# Designing a minibinder against 2,4-dihydroxyhept-2-ene-1,7-dioic acid aldolase

The target is 2,4-dihydroxyhept-2-ene-1,7-dioic acid aldolase from Alteromonadales, or possibly one domain of it.

Target sequence: MKGMVFTEFMDMVEEVFSADILEDIIEKSELPNNGAYTAVGTYSHEEIVTMTANLSQIVDIPVATLLEIFGKHLFARFSERYPAFFADVSEPFEFLKNIDNYIHVEVRKLYPDAELPRFYHQQKSATELTMYYLSSRHFEDLAVGLIMGCLAHFKVTGEVCKTEGKYQGEEAIEITIKLF

Starting binder: VNAAIVGMALLLQGGGPKVEEWLKADSDEDLRRAIEEVFGDDEKAVDALFAMMRDFRKEYKKEEARARQ

Predicted structure:
Amino acid sequence: MKGMVFTEFMDMVEEVFSADILEDIIEKSELPNNGAYTAVGTYSHEEIVTMTANLSQIVDIPVATLLEIFGKHLFARFSERYPAFFADVSEPFEFLKNIDNYIHVEVRKLYPDAELPRFYHQQKSATELTMYYLSSRHFEDLAVGLIMGCLAHFKVTGEVCKTEGKYQGEEAIEITIKLF
Amino acid sequence: VNAAIVGMALLLQGGGPKVEEWLKADSDEDLRRAIEEVFGDDEKAVDALFAMMRDFRKEYKKEEARARQ
């Protein structure tokens, strides 16, 4: 993960909770760099997992909920900082339905040997989209948070729920998005 | 075009030989050309990725200079 992910995580903790709580999780996590991330450095995703687990213990909020909050924060910061990425995108479902094709055509050009997540979808109505998330990394809570951030970016309100399930016989996380 | 997915994947996936090559580009013009080698048929994707990677290249050069002190 790029260090920007870690600095945005720490910014989220300070903003949503406090600077004191941020200081506590850095101290408790015993990070190799003592929380001194650079935006362009590359760091293990395990350091996010460690910080999130310690945050969960301190604030008594489930890890899943904290990762959803972080995903929403990360998307908001990304879209605020790099608005050019969204210049031709006007609604969330068109963005979300194209994720899998873009990952396996365009992202694969940068990461030809990486194990990348798979997404399938079924749009049930103008206001309901089901996505199937298949990945060995089990970052479904972060994926839900990023989807919530996507809805907020496009100024729509909705519900995002996940459940365990299957897609064509494979283990999947079923993510249901209902717009109000 | 959904270049946003490529930008987010850069953050979440992290390093790689292409990304490392882009950070080391000698100029903004060389950076843009390197991005165009991969995504050249999608001008809007190139524009968006260039804006993001220009910021990262600036920060990379600062960190490289600091590490030499």

All structures and binding effects here are predicted by computer; none was measured.

## The two ends of the binder

The first mutant, V1M with Y60Q, outperforms the starting design in silico and becomes the baseline. V1 rests on the target's Y102, and the longer methionine also reaches E106. In helix 4, Q60 sits against the target's V40, which tyrosine only grazed. The binder's D55 also gains a salt bridge to the target's R81 and a hydrogen bond to Y82. Either replacement could be responsible.

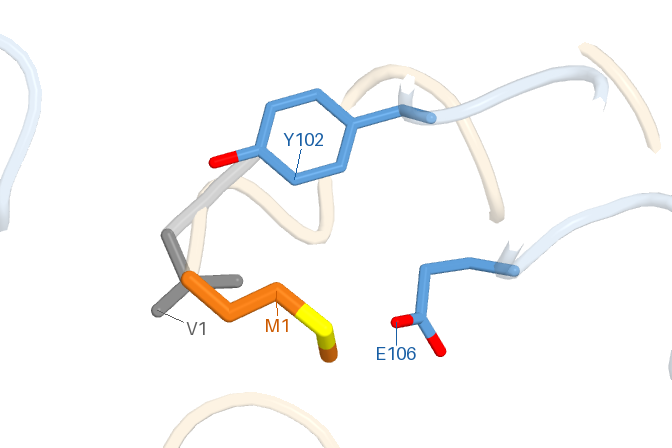
V1M beside the target's Y102 and E106, with the old side chain gray, the new one orange and target residues blue. The close-ups each come from a single predicted structure, whose polar contacts are dashed; the discussion ignores those that don't recur across predictions.

## Helix 1 and the target's hydrophobic residues

Combining I5V, L10A and Q13I leaves predicted binding about the same, so the baseline stays. The shorter V5 keeps the target's F95 and Y102 but loses I99, and position 10 makes little contact either way. I13 gives up the target's L116 while gaining a backbone hydrogen bond to its M1. These small trades may cancel.

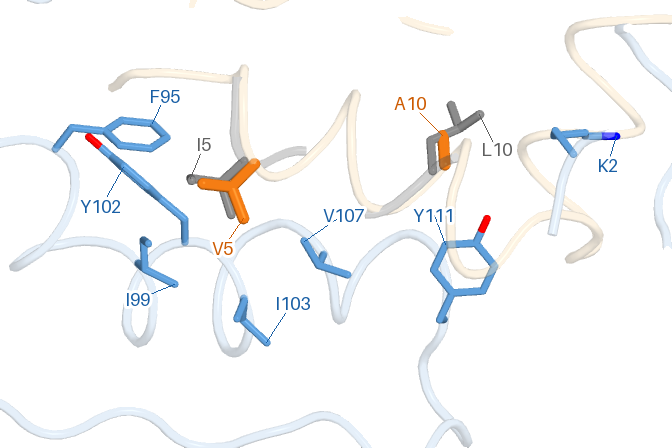
I5V and L10A, with target residues including K2, F95, I99, Y102 and Y111.

With V6F, L12E and F39S, the mutant is predicted to bind far worse, and it cannot be placed reliably on the target. In the baseline, V6 lies against the target's E106, and F39 of helix 3 covers E106, K109 and L110, a surface serine could hardly span. L12 lightly meets the target's V5, L74, L142 and L146, an oily setting that would poorly accommodate a charge.

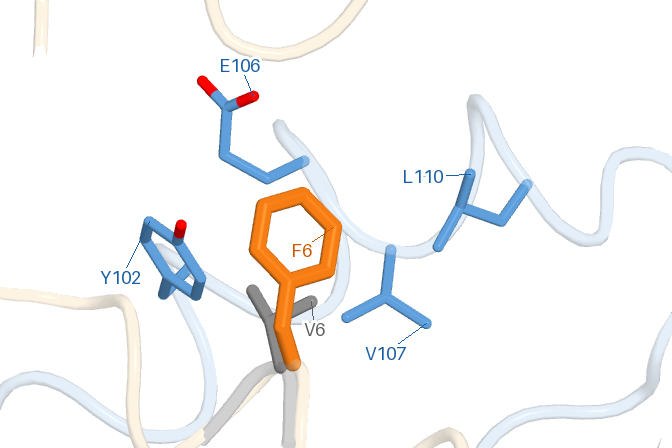
V6F near the target's Y102, E106, V107 and L110.

The mutant carrying I5F, L12H and G16I also underperforms by a wide margin, with no dependable modelled arrangement. I5 normally fits among the target's F95, I99 and Y102, where a ring may be too bulky. Position 12 again turns polar, and isoleucine may restrict the loop at G16.

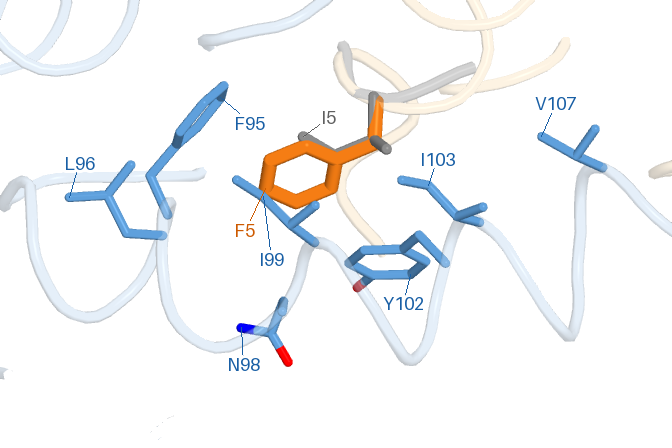
I5F among target residues including F95, I99, Y102 and I103.

## Helices 3 and 4 and the target's loop around V40

V19S, Q60F and E63F together make a poorer predicted binder. S19 loses marginal contacts with the target's K2 and L110. F60 still meets the target's V40, but F63 leaves T38 and finds no lasting partner. The salt bridge from the binder's D55 to R81 also disappears, suggesting that helix 4 sits less favorably.

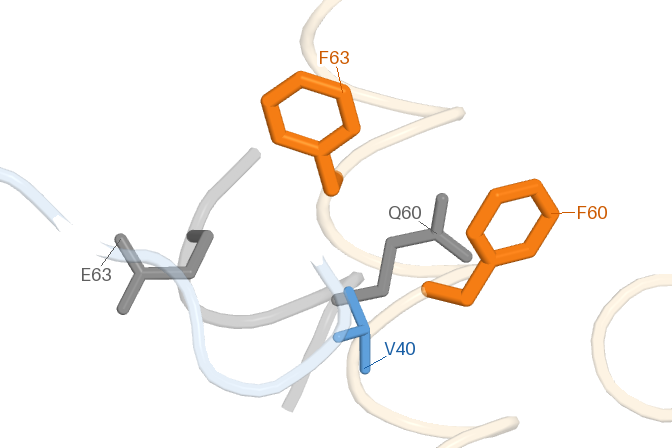
E63F and Q60F with the target's V40, the old binder laid onto the new pose.

For L10I, M52A and E63Y, the prediction is essentially unchanged, and the baseline is retained. I10 gains the target's L110, while the small A52 keeps Y82 and F85 but loses F78. Y63 trades the target's T38 for a hydrophobic patch of M10, L22 and I26. Reaching new surface brings no net benefit here, perhaps because other contacts are surrendered.

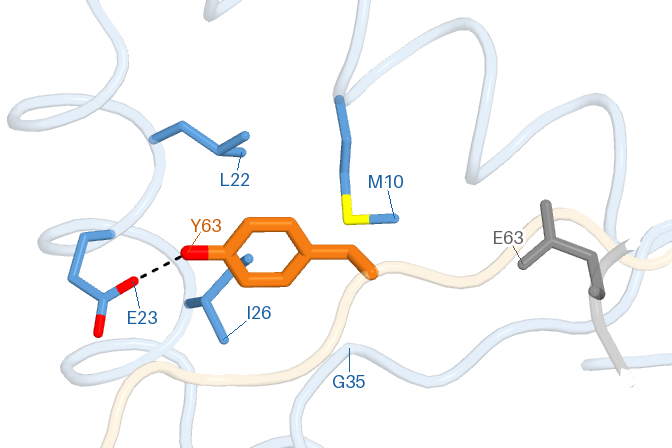
E63Y with target residues including M10, L22 and I26, the old binder laid onto the new pose.

Next come G15L, L49E and F56L, which yield a much poorer predicted binder with no trustworthy placement. The baseline's G15 backbone hydrogen-bonds to the target's T42, L49 leans on F85, and F56 covers K2, M4 and V40. Glutamate is an unpromising partner for the F85 ring, though the three effects cannot be separated.

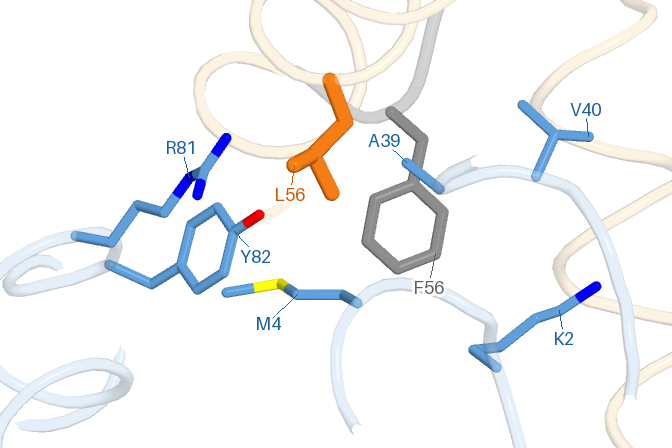
F56L near target residues including K2, M4 and V40, the mutant laid onto the earlier design's pose.

The combination of F39Y, F56H and E63M underperforms in silico. Y39 preserves the old contacts and adds a hydrogen bond to the backbone of the target's E106, while M63 stays on T38. The more polar H56 holds V40 but loses K2 and M4, and the binder's D55 again parts from R81. Those losses plausibly outweigh the new bond.

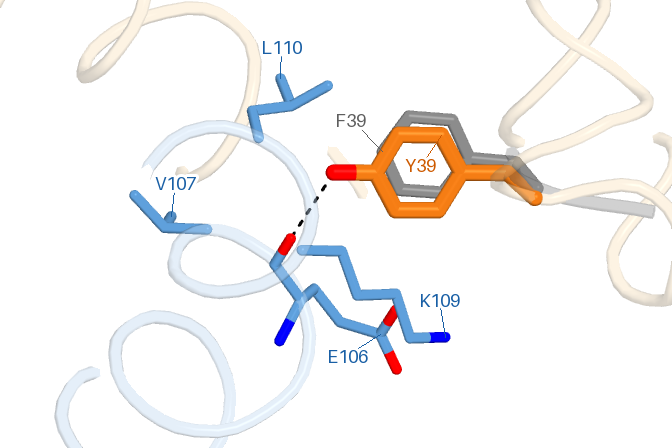
F39Y beside the target's E106, V107, K109 and L110.

## The end of helix 1 and the middle of helix 4

Predicted binding is far worse with L12Q, G15P and M52Y, and the binder's position becomes uncertain. Glutamine brings polarity to the oily surroundings of position 12, and proline constrains the loop. Tyrosine may crowd the target's F78, Y82 and F85, against which the flexible M52 normally settles.

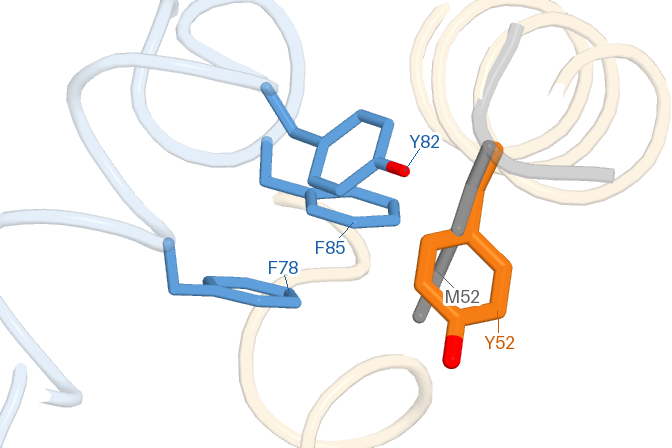
M52Y against the target's F78, Y82 and F85.

A mutant with L11Y, G15Y and F56E is predicted to bind worse. Y11 keeps the target's M4 and F78, adds Y82 and hydrogen-bonds to E8, but loses the backbone pairing with K2. Y15 exchanges the bond to T42 for contact with K2 and V40. E56 gives up its hydrophobic contacts for a salt bridge with the target's K2, while the binder's E20 loses its own bridge to that lysine and D55 loses R81. The new polar contacts thus come at the expense of existing ones.

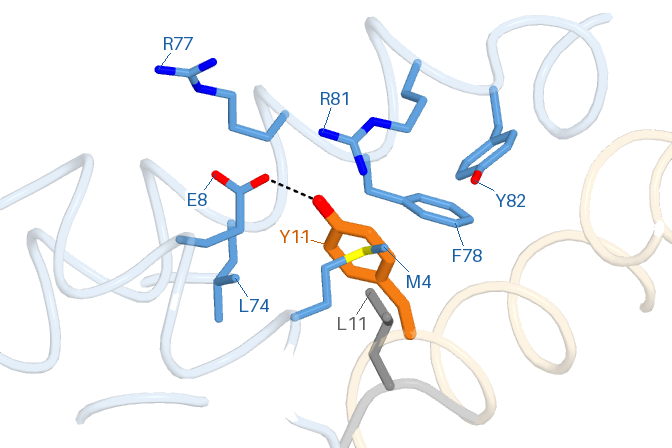
L11Y among target residues including M4, E8, F78 and Y82.

Introducing L12S, M52I and E63R gives a mutant that falls far behind the baseline in silico and lacks a credible bound structure. Branched isoleucine may fit the target's aromatic cluster poorly, and arginine reverses the charge beside its T38. Every mutant so far with a polar residue at position 12 has fared this way, which suggests that L12 matters more than its light contacts imply.

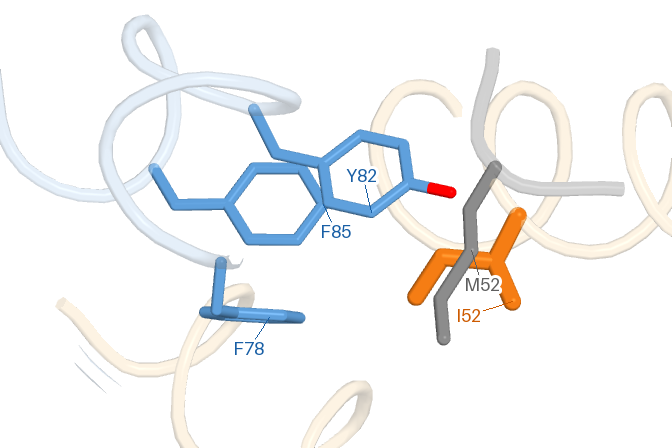
M52I next to the target's F78, Y82 and F85.

## Position 56 and the charged contacts

W22I, D55V and F56M produce a poorer predicted binder. In helix 2, I22 only brushes the target's L110, which tryptophan covered. V55 can neither pair with the target's R81 nor hydrogen-bond to Y82, and M56 keeps K2 and V40 but loses M4. The binder's D42 also approaches the like-charged E106 of the target.

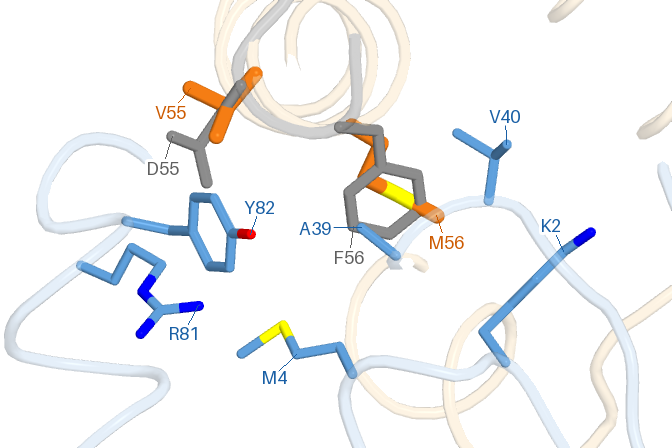
F56M and D55V with target residues including K2, M4, V40, R81 and Y82.

The mutant with Q13E, L49F and F56L is predicted to bind better and becomes the baseline. E13 retains the target's Y111 and L116 and adds a salt bridge to R137, which neutral glutamine cannot form. F49 offers an aromatic partner to the target's F85. L56 makes lighter contact than phenylalanine did, so the first two replacements are the likelier contributors. Evidently F56L is tolerated, pointing to G15L or L49E in the earlier mutant that contained it.

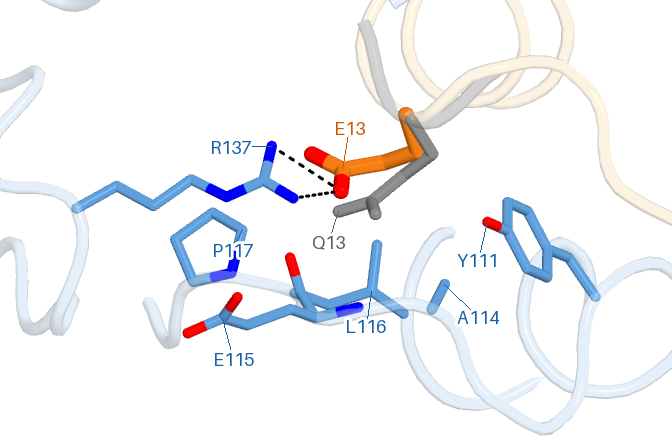
Q13E with target residues including Y111, L116 and R137.

## Small side chains along helix 1

G7A, V38H and M53Y outperform this baseline in silico, and all three are carried forward. The methyl group of A7 reaches the target's F78 and F85, which glycine scarcely met; alanine also generally stabilizes helices. H38 keeps the target's L110 and adds K109. Position 53 has no persistent target contact before or after, so contacts reveal no role for it.

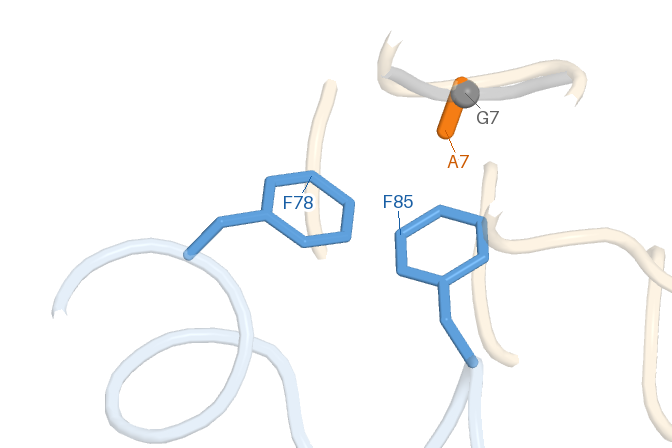
G7A beside the target's F78 and F85.

With A9M, L12F and K44N, the mutant is predicted to bind worse. M9 extends to the target's I103, V107, L116 and P117, and F12 adds L74, L142 and L146 to the existing contact with V5. However, N44 reduces a salt bridge with the target's D88 to a hydrogen bond, the binder's D42 nears that same negative charge, and D55 loses R81. The added bulk may displace helix 1, or the poorer electrostatics may dominate.

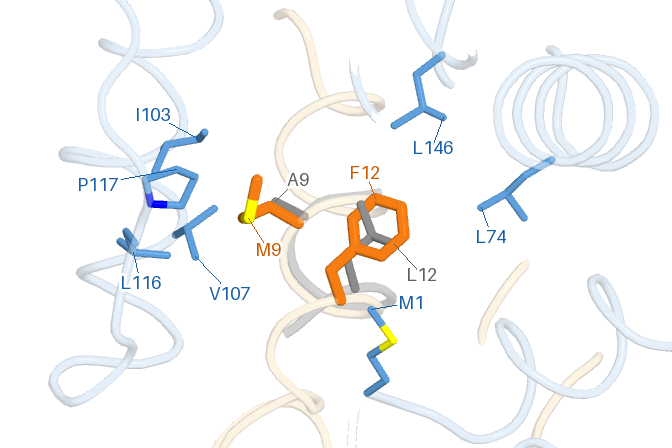
L12F and A9M with target residues including L74, I103, V107, L116 and L146.

## The margins of the interface

V19T with D47N performs about as well as the baseline in silico and is not adopted. Neither position holds a steady target contact before or after, which fits the lack of effect.

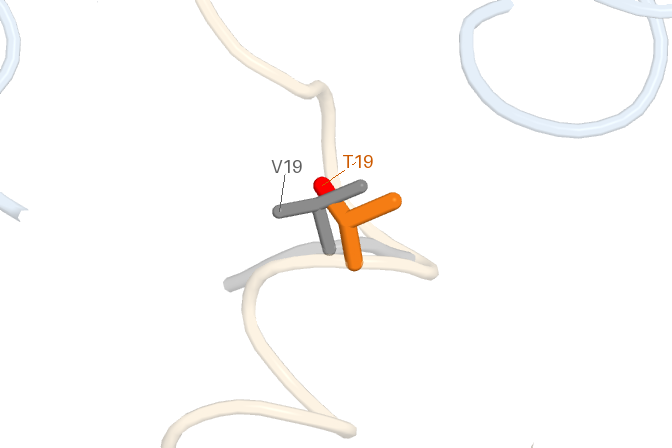
V19T, with no target residue close enough to be drawn.

Combining V19T, D47N and K62E likewise leaves predicted binding about level, and the baseline stands. Position 62 also has no stable partner on the target. Comparison with the preceding mutant suggests that reversing its charge matters little.

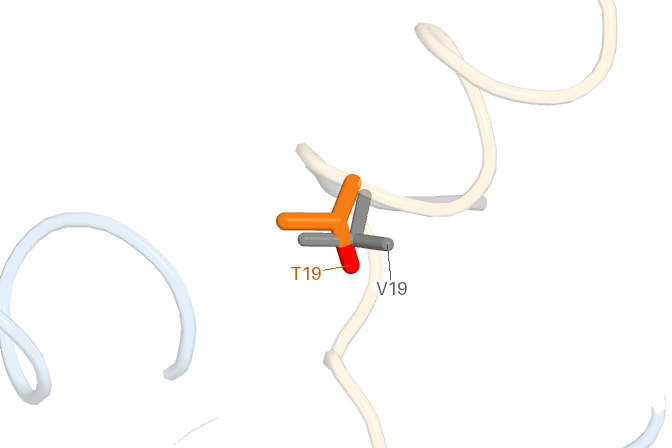
V19T in this mutant, again with no target residue near enough to show.

G16S, F49K and L56Y result in a far poorer predicted binder whose placement is unresolved. S16 alters a loop glycine that only skims the target's Y111, and Y56 adds bulk beside M4. K49 puts a charge against the target's F85, as glutamate did earlier with a similar outcome.

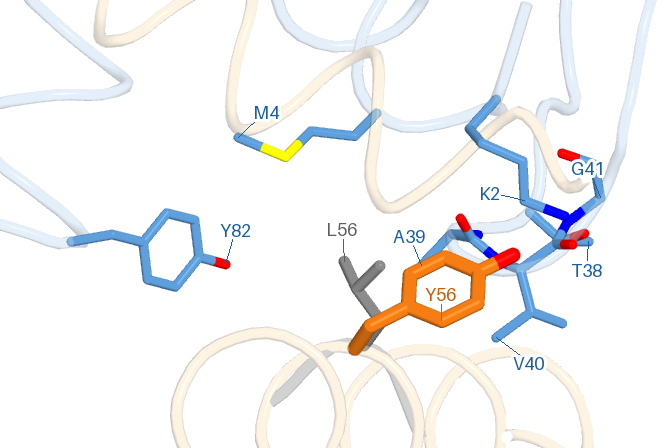
L56Y near target residues including M4, V40 and Y82, the mutant laid onto the earlier design's pose.

## What this target wants from a binder

The best design carries V1M, G7A, Q13E, V38H, L49F, M53Y, F56L and Y60Q. It is predicted to bind far better than the starting design, with a confidently modelled interface.

Final binder: MNAAIVAMALLLEGGGPKVEEWLKADSDEDLRRAIEEHFGDDEKAVDAFFAMYRDLRKEQKKEEARARQ

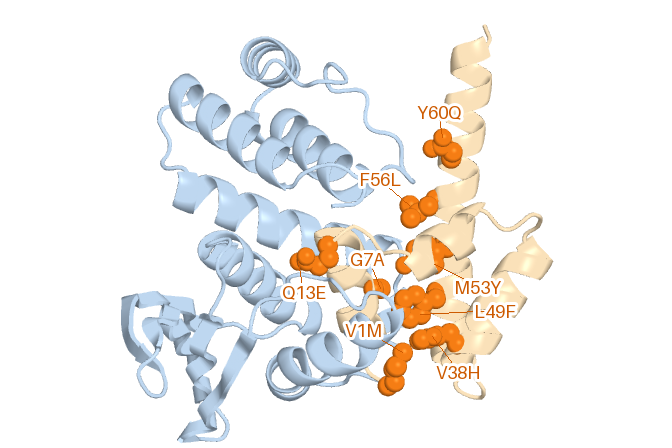
The whole final complex, with the target pale blue, the binder pale orange and side chains that differ from the start as orange spheres.

Because replacements came in groups, most single-position preferences are inferences. The predictions favor a closely fitted hydrophobic helix 1: alanine at 4 and 7 against the target's F85, aliphatic residues at 5 and 6 beside Y102, M8 against F75 and F78, and leucine at 11 and 12. Helix 4 completes the cover of F85 with hydrophobic residues at 49 and 52, while leucine or phenylalanine at 56 meets the target's M4. The binder's W22 and H38 cover the target's L110.

Around this core, the predictions favor complementary charges: the binder's E13 with the target's R137, E20 with K2, K44 with D88, and especially D55 with R81, whose loss repeatedly accompanies poorer predicted binding.

They disfavor polar residues at binder position 12, charges at 49, and rings at 5, 6 or 12. The loop glycines at 15 and 16 are best left alone, since every mutant altering either underperforms in silico.